# Substitutions in a minibinder against an NlpC/P60 protein

The target is an NlpC/P60 domain-containing protein from Pseudomonadota.

Target sequence: MNAGNRGLSALSLALLLSACGSLPEQAAQPPAGTPAEQPAAKPASAGRIQLADDTHAQDAVIYALGLIGNHYQFGGRNPDSGLDCSGMVSWIYEQVAGVRLPHNAAQIAKIARPIDRSALAPGDLVFFNTNGTPHSHMGIYAGEGRFIHAPSTRGKYVRTDRLDSGWFAARISGLRTLRREG

Starting binder sequence: MTKEEHKEFVEELRKIVHKLLKIINTTIEAIEKNAGHLEEGHKIAKDLAKIRKALYKIYFKILN

Backbone model:
Amino acid sequence: MNAGNRGLSALSLALLLSACGSLPEQAAQPPAGTPAEQPAAKPASAGRIQLADDTHAQDAVIYALGLIGNHYQFGGRNPDSGLDCSGMVSWIYEQVAGVRLPHNAAQIAKIARPIDRSALAPGDLVFFNTNGTPHSHMGIYAGEGRFIHAPSTRGKYVRTDRLDSGWFAARISGLRTLRREG
Amino acid sequence: MTKEEHKEFVEELRKIVHKLLKIINTTIEAIEKNAGHLEEGHKIAKDLAKIRKALYKIYFKILN
Repeated sequence: MNAGNRGLSALSLALLLSACGSLPEQAAQPPAGTPAEQPAAKPASAGRIQLADDTHAQDAVIYALGLIGNHYQFGGRNPDSGLDCSGMVSWIYEQVAGVRLPHNAAQIAKIARPIDRSALAPGDLVFFNTNGTPHSHMGIYAGEGRFIHAPSTRGKYVRTDRLDSGWFAARISGLRTLRREG
Repeated sequence: MTKEEHKEFVEELRKIVHKLLKIINTTIEAIEKNAGHLEEGHKIAKDLAKIRKALYKIYFKILN
């Protein structure tokens, strides 16, 4: 006789909803006794992020070019595959622009504006399908058909590869920018 | 130096540093492709990489 099962299911749902309300104060901002902090960077349209200054994209290329040939050093965290590549991009853009990017190539793609190949400029982001999933790898476009990335293969270093021919060119899954629309 | 003068200096420096880094990287790539199997070629590429690192560090010091 399973006469109690319906009552338990309804009570379980109600209890779960009731239990969720106990600790909202820690997420609350301190009471306003001082001037509020200035707002962070302006919100991007459609959940996207834009640079406050497009020269930051040029600085990102300079930073990435300076890392070529060094072994991977991004916090000594050994994230595999796409996190290594996205960790480099996130680190660089935080350093040069103060912009916080997710540590995930696909999530970075969602917050960066898509562009055509003809609009691609140094500092823009290039994404690849390297494992059957779109945006599973990424790098920073350096101009002249080359991009800079941190490959996730053990013993590899930050390097350039061709965007306009070869293995990576056949696997492009997106081109995106943080530059302001202008 | 005023804020405006510093900004103009940094923008000119950015253009120059970007070109120099590209030249250095292209030169290293050419040396590695054509002479990387030689001890001398490897040493030259390594020395250019040190110059690249110094150049980018100097740029970001000035930017701050």

None of these binders has been made or assayed; all structures and binding effects are predictions.

## Phe60 to Tyr

Phe60, on the binder's second helix, rests against target residues Asp59, Ile62, Tyr63 and Val96. With tyrosine in its place, predicted affinity falls sharply. The mutant yields no reliable pose, but the added hydroxyl may be hard to accommodate in this largely nonpolar patch. The starting design remains the parent sequence.

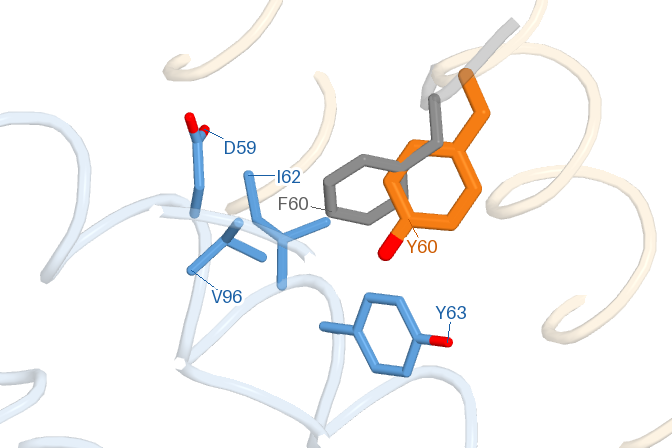
Phe60 to Tyr, overlaid on the earlier pose, with the old side chain gray, the new one orange, and target Asp59, Ile62, Tyr63 and Val96 blue. The close-ups each come from a single predicted structure, whose polar contacts are dashed; the text goes by what most predictions agree on, which may be fewer bonds.

## Leu63 to Phe

Leu63, near the end of the binder's second helix, only grazes target Asp59. Phenylalanine here has a strongly negative predicted effect and is dropped. The complex cannot be modelled with confidence; possibly a bulky nonpolar ring is a poor neighbor for the carboxylate.

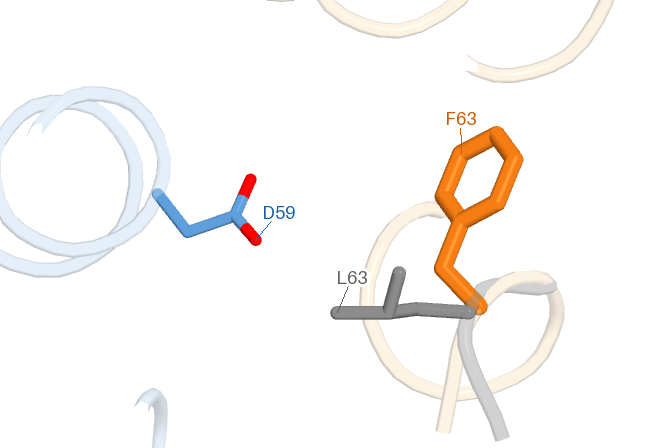
Leu63 to Phe, overlaid on the earlier pose, beside target Asp59.

## Arg14 to His and Lys22 to Val

On the binder's first helix, Arg14 forms a salt bridge with target Asp59 and touches Thr55, Gln58 and Ile62, while Lys22 brushes target Leu65, Ala142 and Glu144. The double mutant underperforms in silico and is set aside. There is no dependable pose to explain why, and neither substitution can be blamed individually.

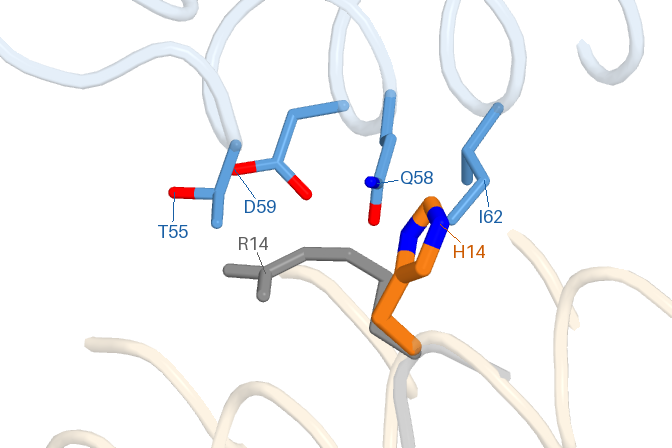
Arg14 to His, overlaid on the earlier pose, with target Thr55, Gln58, Asp59 and Ile62.

## Tyr56 to Pro

The binder's Tyr56, in the second helix, lies against target Tyr63 and Gly66. Proline makes the modelled interaction much stronger, and this mutant becomes the parent sequence.

Pro56 sits on target Ile62 and Gly66. Elsewhere, binder His18 reaches target Pro122, and binder Glu29 and Lys53 gain hydrogen bonds to target Thr160 and Asn70, respectively. Binder Arg14 leaves target Ile62, and binder Arg52 loses its hydrogen bond to the target's Ile68 backbone. Proline usually strains a helix, but its compact ring may let the two surfaces fit together better.

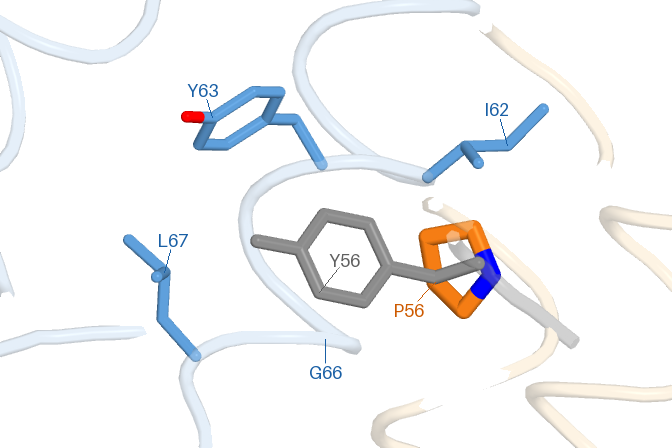
Tyr56 to Pro, with target Ile62, Tyr63, Gly66 and Leu67.

## Phe60 to Lys

Lysine replaces the binder ring that covers target Asp59, Ile62, Tyr63 and Val96. Computed binding goes down, so Phe60 stays. In a shifted pose, Lys60 pairs with Asp59 and touches Tyr63 but gives up Ile62 and Val96, and the salt bridge from binder Glu29 to target Arg146 breaks. The new polar contacts apparently cannot repay these losses.

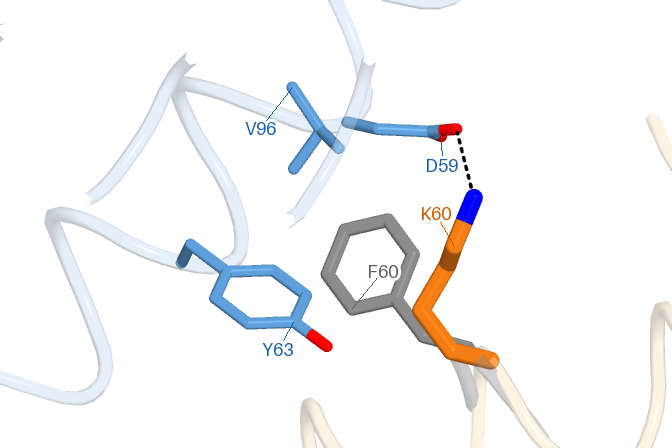
Phe60 to Lys, with the old binder overlaid on the new pose, near target Asp59, Tyr63 and Val96.

## Lys15 to Pro and Leu63 to Lys

Binder Lys15, in the first helix, has no steady partner on the target, and Leu63 hardly reaches target Asp59. Predicted affinity rises with these two substitutions, and both enter the parent sequence. Pro15 also lacks a steady contact, whereas Lys63 lies against Asp59 and forms a salt bridge with it. That charge pair is a plausible cause, although the two effects are not separated.

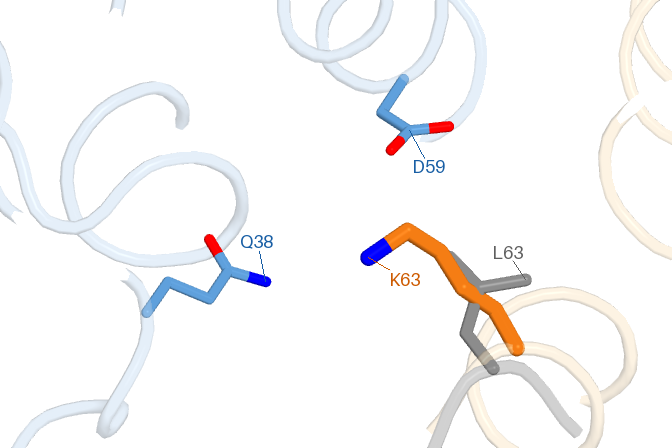
Leu63 to Lys, with target Gln38 and Asp59.

## Asn25 to His

In this parent sequence, Asn25 on the first helix skims target Ile68 and Thr160. Histidine leaves computed binding about level and is not adopted. It contacts Thr160 and hydrogen-bonds to it, a gain that may merely offset the cost of displacing water.

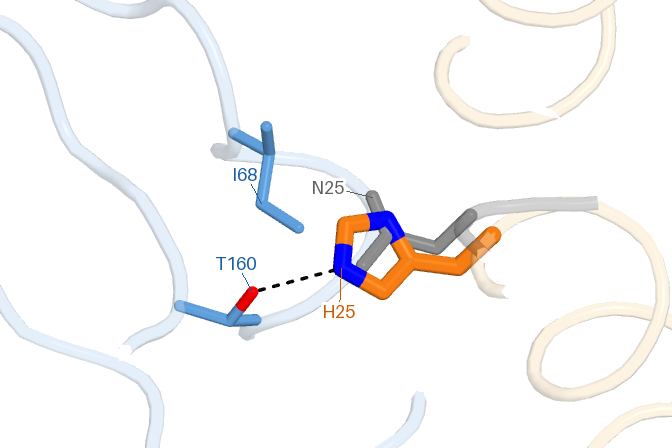
Asn25 to His, with target Ile68 and Thr160.

## Lys53 to Val

From the binder's second helix, Lys53 donates a hydrogen bond to target Asn70. The predicted effect of valine is roughly neutral, and lysine is retained. Val53 loses the bond and only brushes target Gly66, which suggests the Asn70 link contributes little.

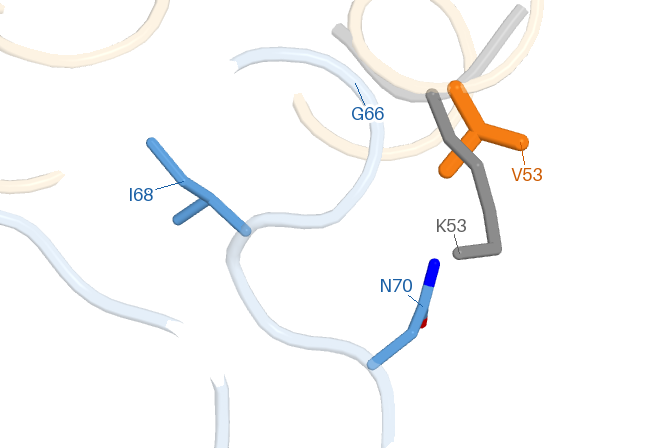
Lys53 to Val, with target Gly66, Ile68 and Asn70.

## Phe60 to His

This substitution puts a smaller, polar ring where binder Phe60 meets target Asp59, Ile62, Tyr63 and Val96. The modelled interaction gets weaker, and the parent sequence stands. Of those partners, His60 keeps only Tyr63, now with a hydrogen bond; the binder also loses contacts with target Pro122 and Asn70. As with tyrosine and lysine, added polarity seems to suit this patch poorly.

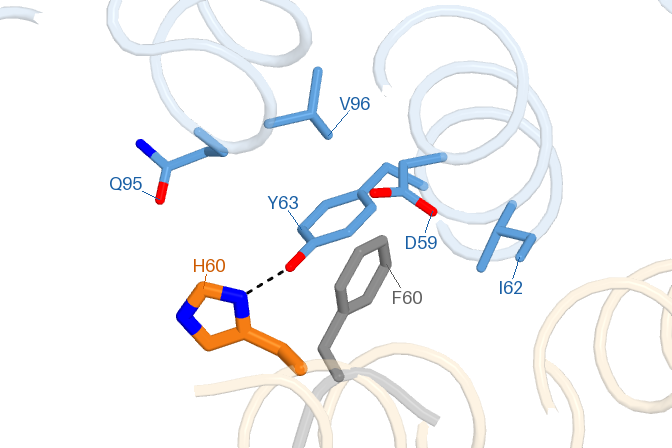
Phe60 to His, with target Asp59, Ile62, Tyr63, Gln95 and Val96.

## Arg52 to Phe

Arg52, on the binder's second helix, leans on target Ile68. The phenylalanine mutant underperforms in silico and is discarded. Phe52 touches both Leu65 and Ile68 of the target, and binder Lys53 gains a hydrogen bond to the Ile68 backbone, so the contacts do not explain the decline.

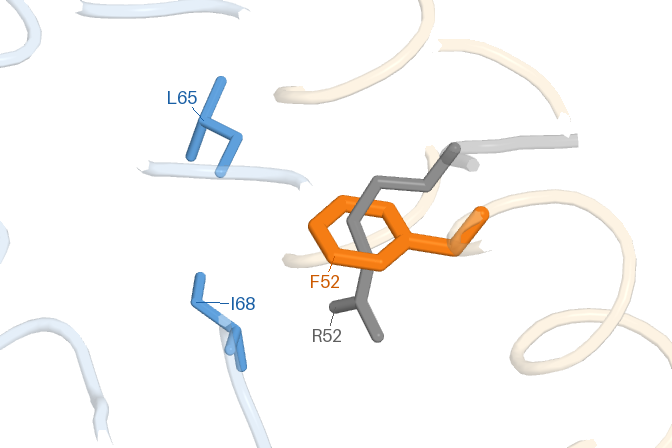
Arg52 to Phe, with target Leu65 and Ile68.

## Arg14 to Tyr

Binder Arg14 now touches target Thr55 and Gln58 and pairs with Asp59. With tyrosine, predicted affinity is about the same, and arginine stays. The pose shifts, placing Tyr14 against target Gln58, Val61 and Ile62, while binder His18 and Arg52 gain hydrogen bonds to the target backbone. These contacts may compensate for the missing salt bridge.

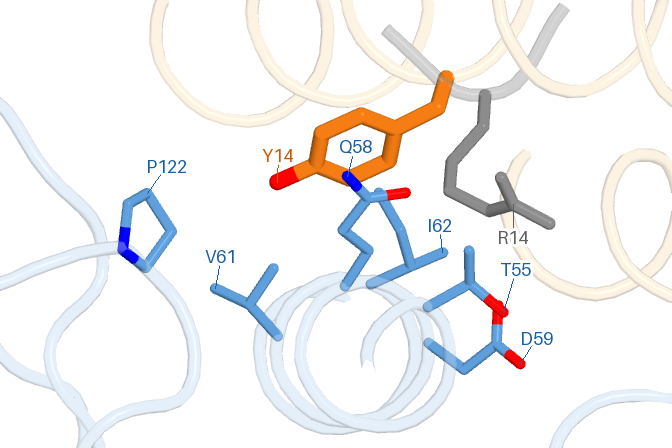
Arg14 to Tyr, with target Thr55, Gln58, Asp59, Val61 and Ile62.

## Lys22 to Met

In the current parent sequence, Lys22 forms a salt bridge with target Glu144. Computed binding goes up with methionine, which is carried forward. Met22 nestles against target Leu65, Ala142, Glu144 and Arg146, and binder His18 gains a hydrogen bond to the Ala142 backbone. A flexible nonpolar chain probably gains more by covering this surface, including the carbon stems of its charged residues, than lysine does from a charge pair.

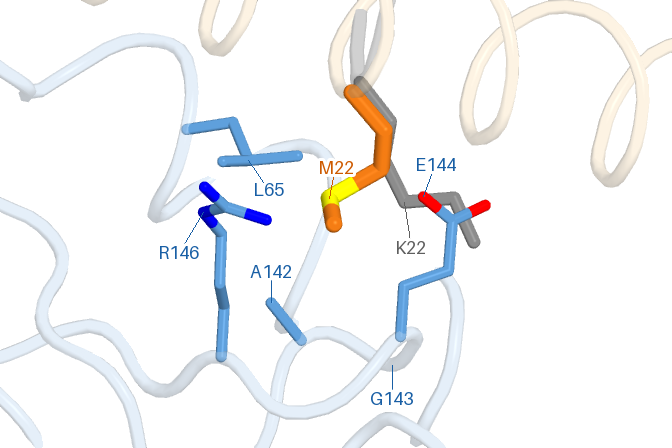
Lys22 to Met, with target Leu65, Ala142, Gly143, Glu144 and Arg146.

## Asn25 to Ser

Asn25 of the new parent sequence hydrogen-bonds to target Thr160. Shortening it to serine makes little difference to the modelled interaction, so asparagine remains. Ser25 barely reaches target Leu65 and Ile68, implying that the hydrogen bond is dispensable.

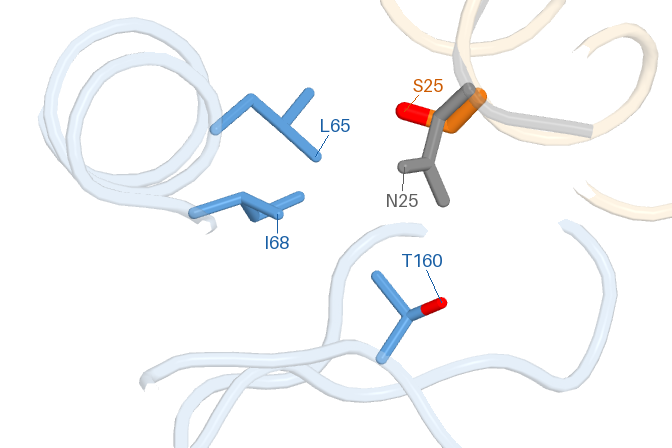
Asn25 to Ser, with target Leu65, Ile68 and Thr160.

## Arg52 to Leu and Lys63 to His

Binder Arg52 contacts target Ile68, and binder Lys63 forms a salt bridge with target Asp59. The double mutant roughly matches the parent sequence in silico and is not kept. Leu52 still meets Ile68, which also picks up contacts from binder Asn25 and Lys53, and His63 hydrogen-bonds to Asp59. Each replacement may preserve enough of the old role, though opposing effects could also cancel.

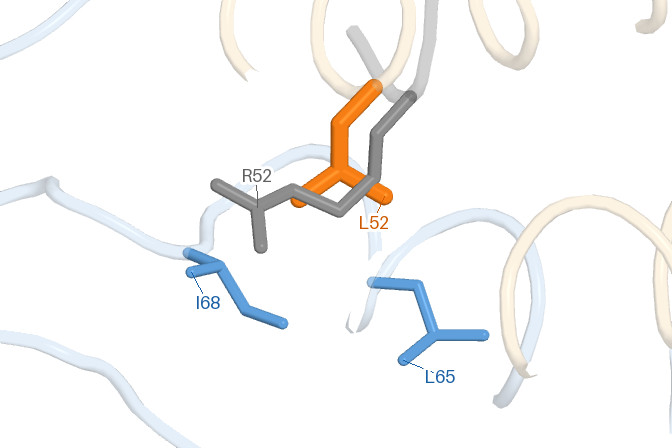
Arg52 to Leu, with target Leu65 and Ile68.

## Lys19 to Thr

Lys19, on the binder's first helix, makes a salt bridge with target Glu144. Predicted affinity holds steady with threonine, and the parent sequence is unchanged. Thr19 has no consistent target contact, so pairing with Glu144 appears to be worth little.

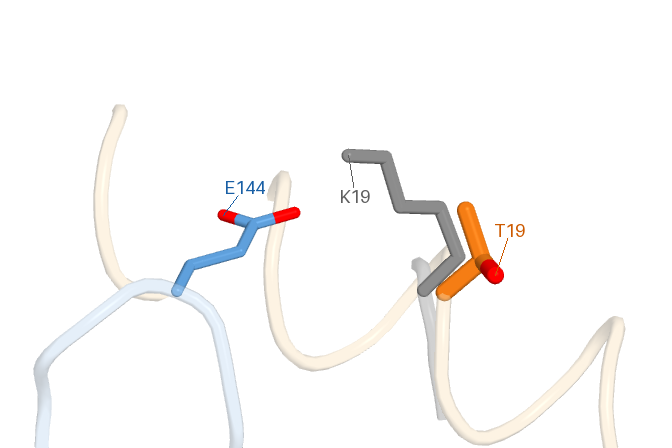
Lys19 to Thr, beside target Glu144.

## Arg14 to Lys

Lysine replaces the binder arginine that meets target Thr55, Gln58 and Asp59. Computed binding hardly moves, and Arg14 is retained. Lys14 keeps the Asp59 salt bridge and the Gln58 contact, and hydrogen-bonds to the Thr55 backbone. The two long, positive side chains seem interchangeable here.

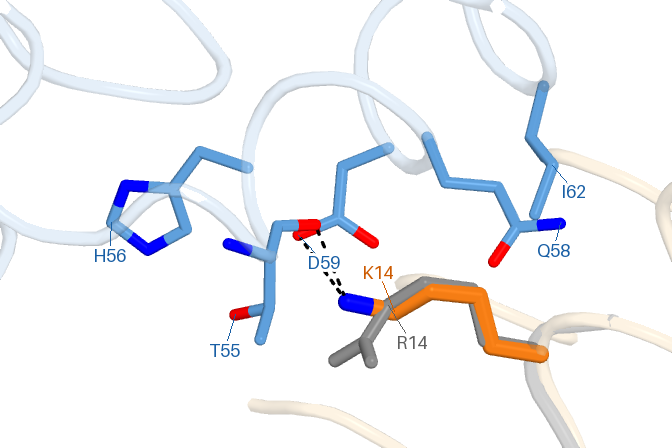
Arg14 to Lys, with the old binder overlaid on the new pose, near target Thr55, Gln58 and Asp59.

## Lys53 to Gln and Tyr59 to Lys

On the binder's second helix, Lys53 hydrogen-bonds to target Asn70, while Tyr59 lies across target Asp59 and Ile62 and hydrogen-bonds to the aspartate. The predicted effect of the pair is negative, and neither is adopted.

Gln53 just grazes target Gly66. Lys59 still touches Ile62 and forms a salt bridge with Asp59, against which binder Lys63 no longer packs. Since valine is tolerated at binder position 53, suspicion falls on Lys59, which removes a ring and may crowd positive charge around one carboxylate, but it is not tested alone.

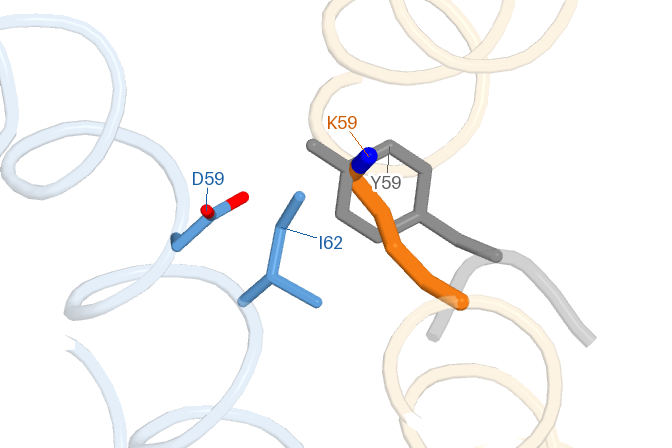
Tyr59 to Lys, with target Asp59 and Ile62.

## The resulting design

The best design combines Lys15 to Pro, Lys22 to Met, Tyr56 to Pro and Leu63 to Lys, and it far outperforms the starting binder in silico.

Final sequence: MTKEEHKEFVEELRPIVHKLLMIINTTIEAIEKNAGHLEEGHKIAKDLAKIRKALPKIYFKIKN

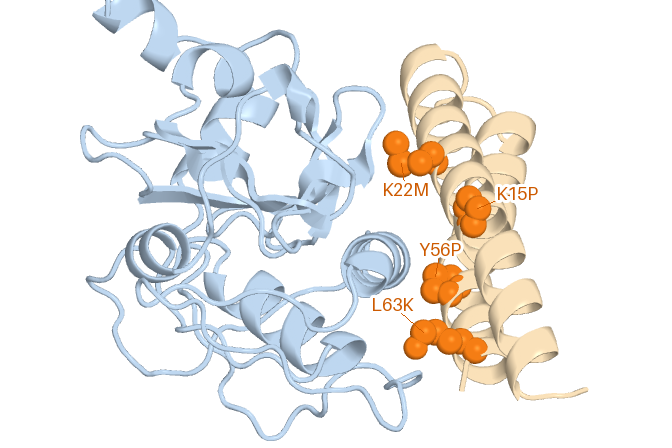
The final complex, with the target pale blue, the binder pale orange and the side chains that differ from the start as orange spheres.

## What the predictions favor

The predictions favor close, mostly nonpolar packing along the target helix bearing Ile62, Leu65 and Gly66. On the binder, that means phenylalanine at 60, compact proline rather than tyrosine at 56, and methionine at 22. Binder Val17, His18 and Leu21 also cover this helix, and Glu29 pairs with target Arg146, though no mutant tests these four positions.

Target Asp59 is best matched by positive or hydrogen-bonding partners: binder Arg14, Tyr59 and Lys63. Binder position 14 also accepts lysine or tyrosine, while the polar contacts from 19, 25 and 53 can each be lost at little predicted cost.

The binder substitutions to avoid are tyrosine, histidine or lysine at 60, phenylalanine at 52 or 63, and the combinations of His14 with Val22 and Gln53 with Lys59. Above all, the predictions argue against trading the nonpolar packing of Phe60 for a salt bridge or hydrogen bond.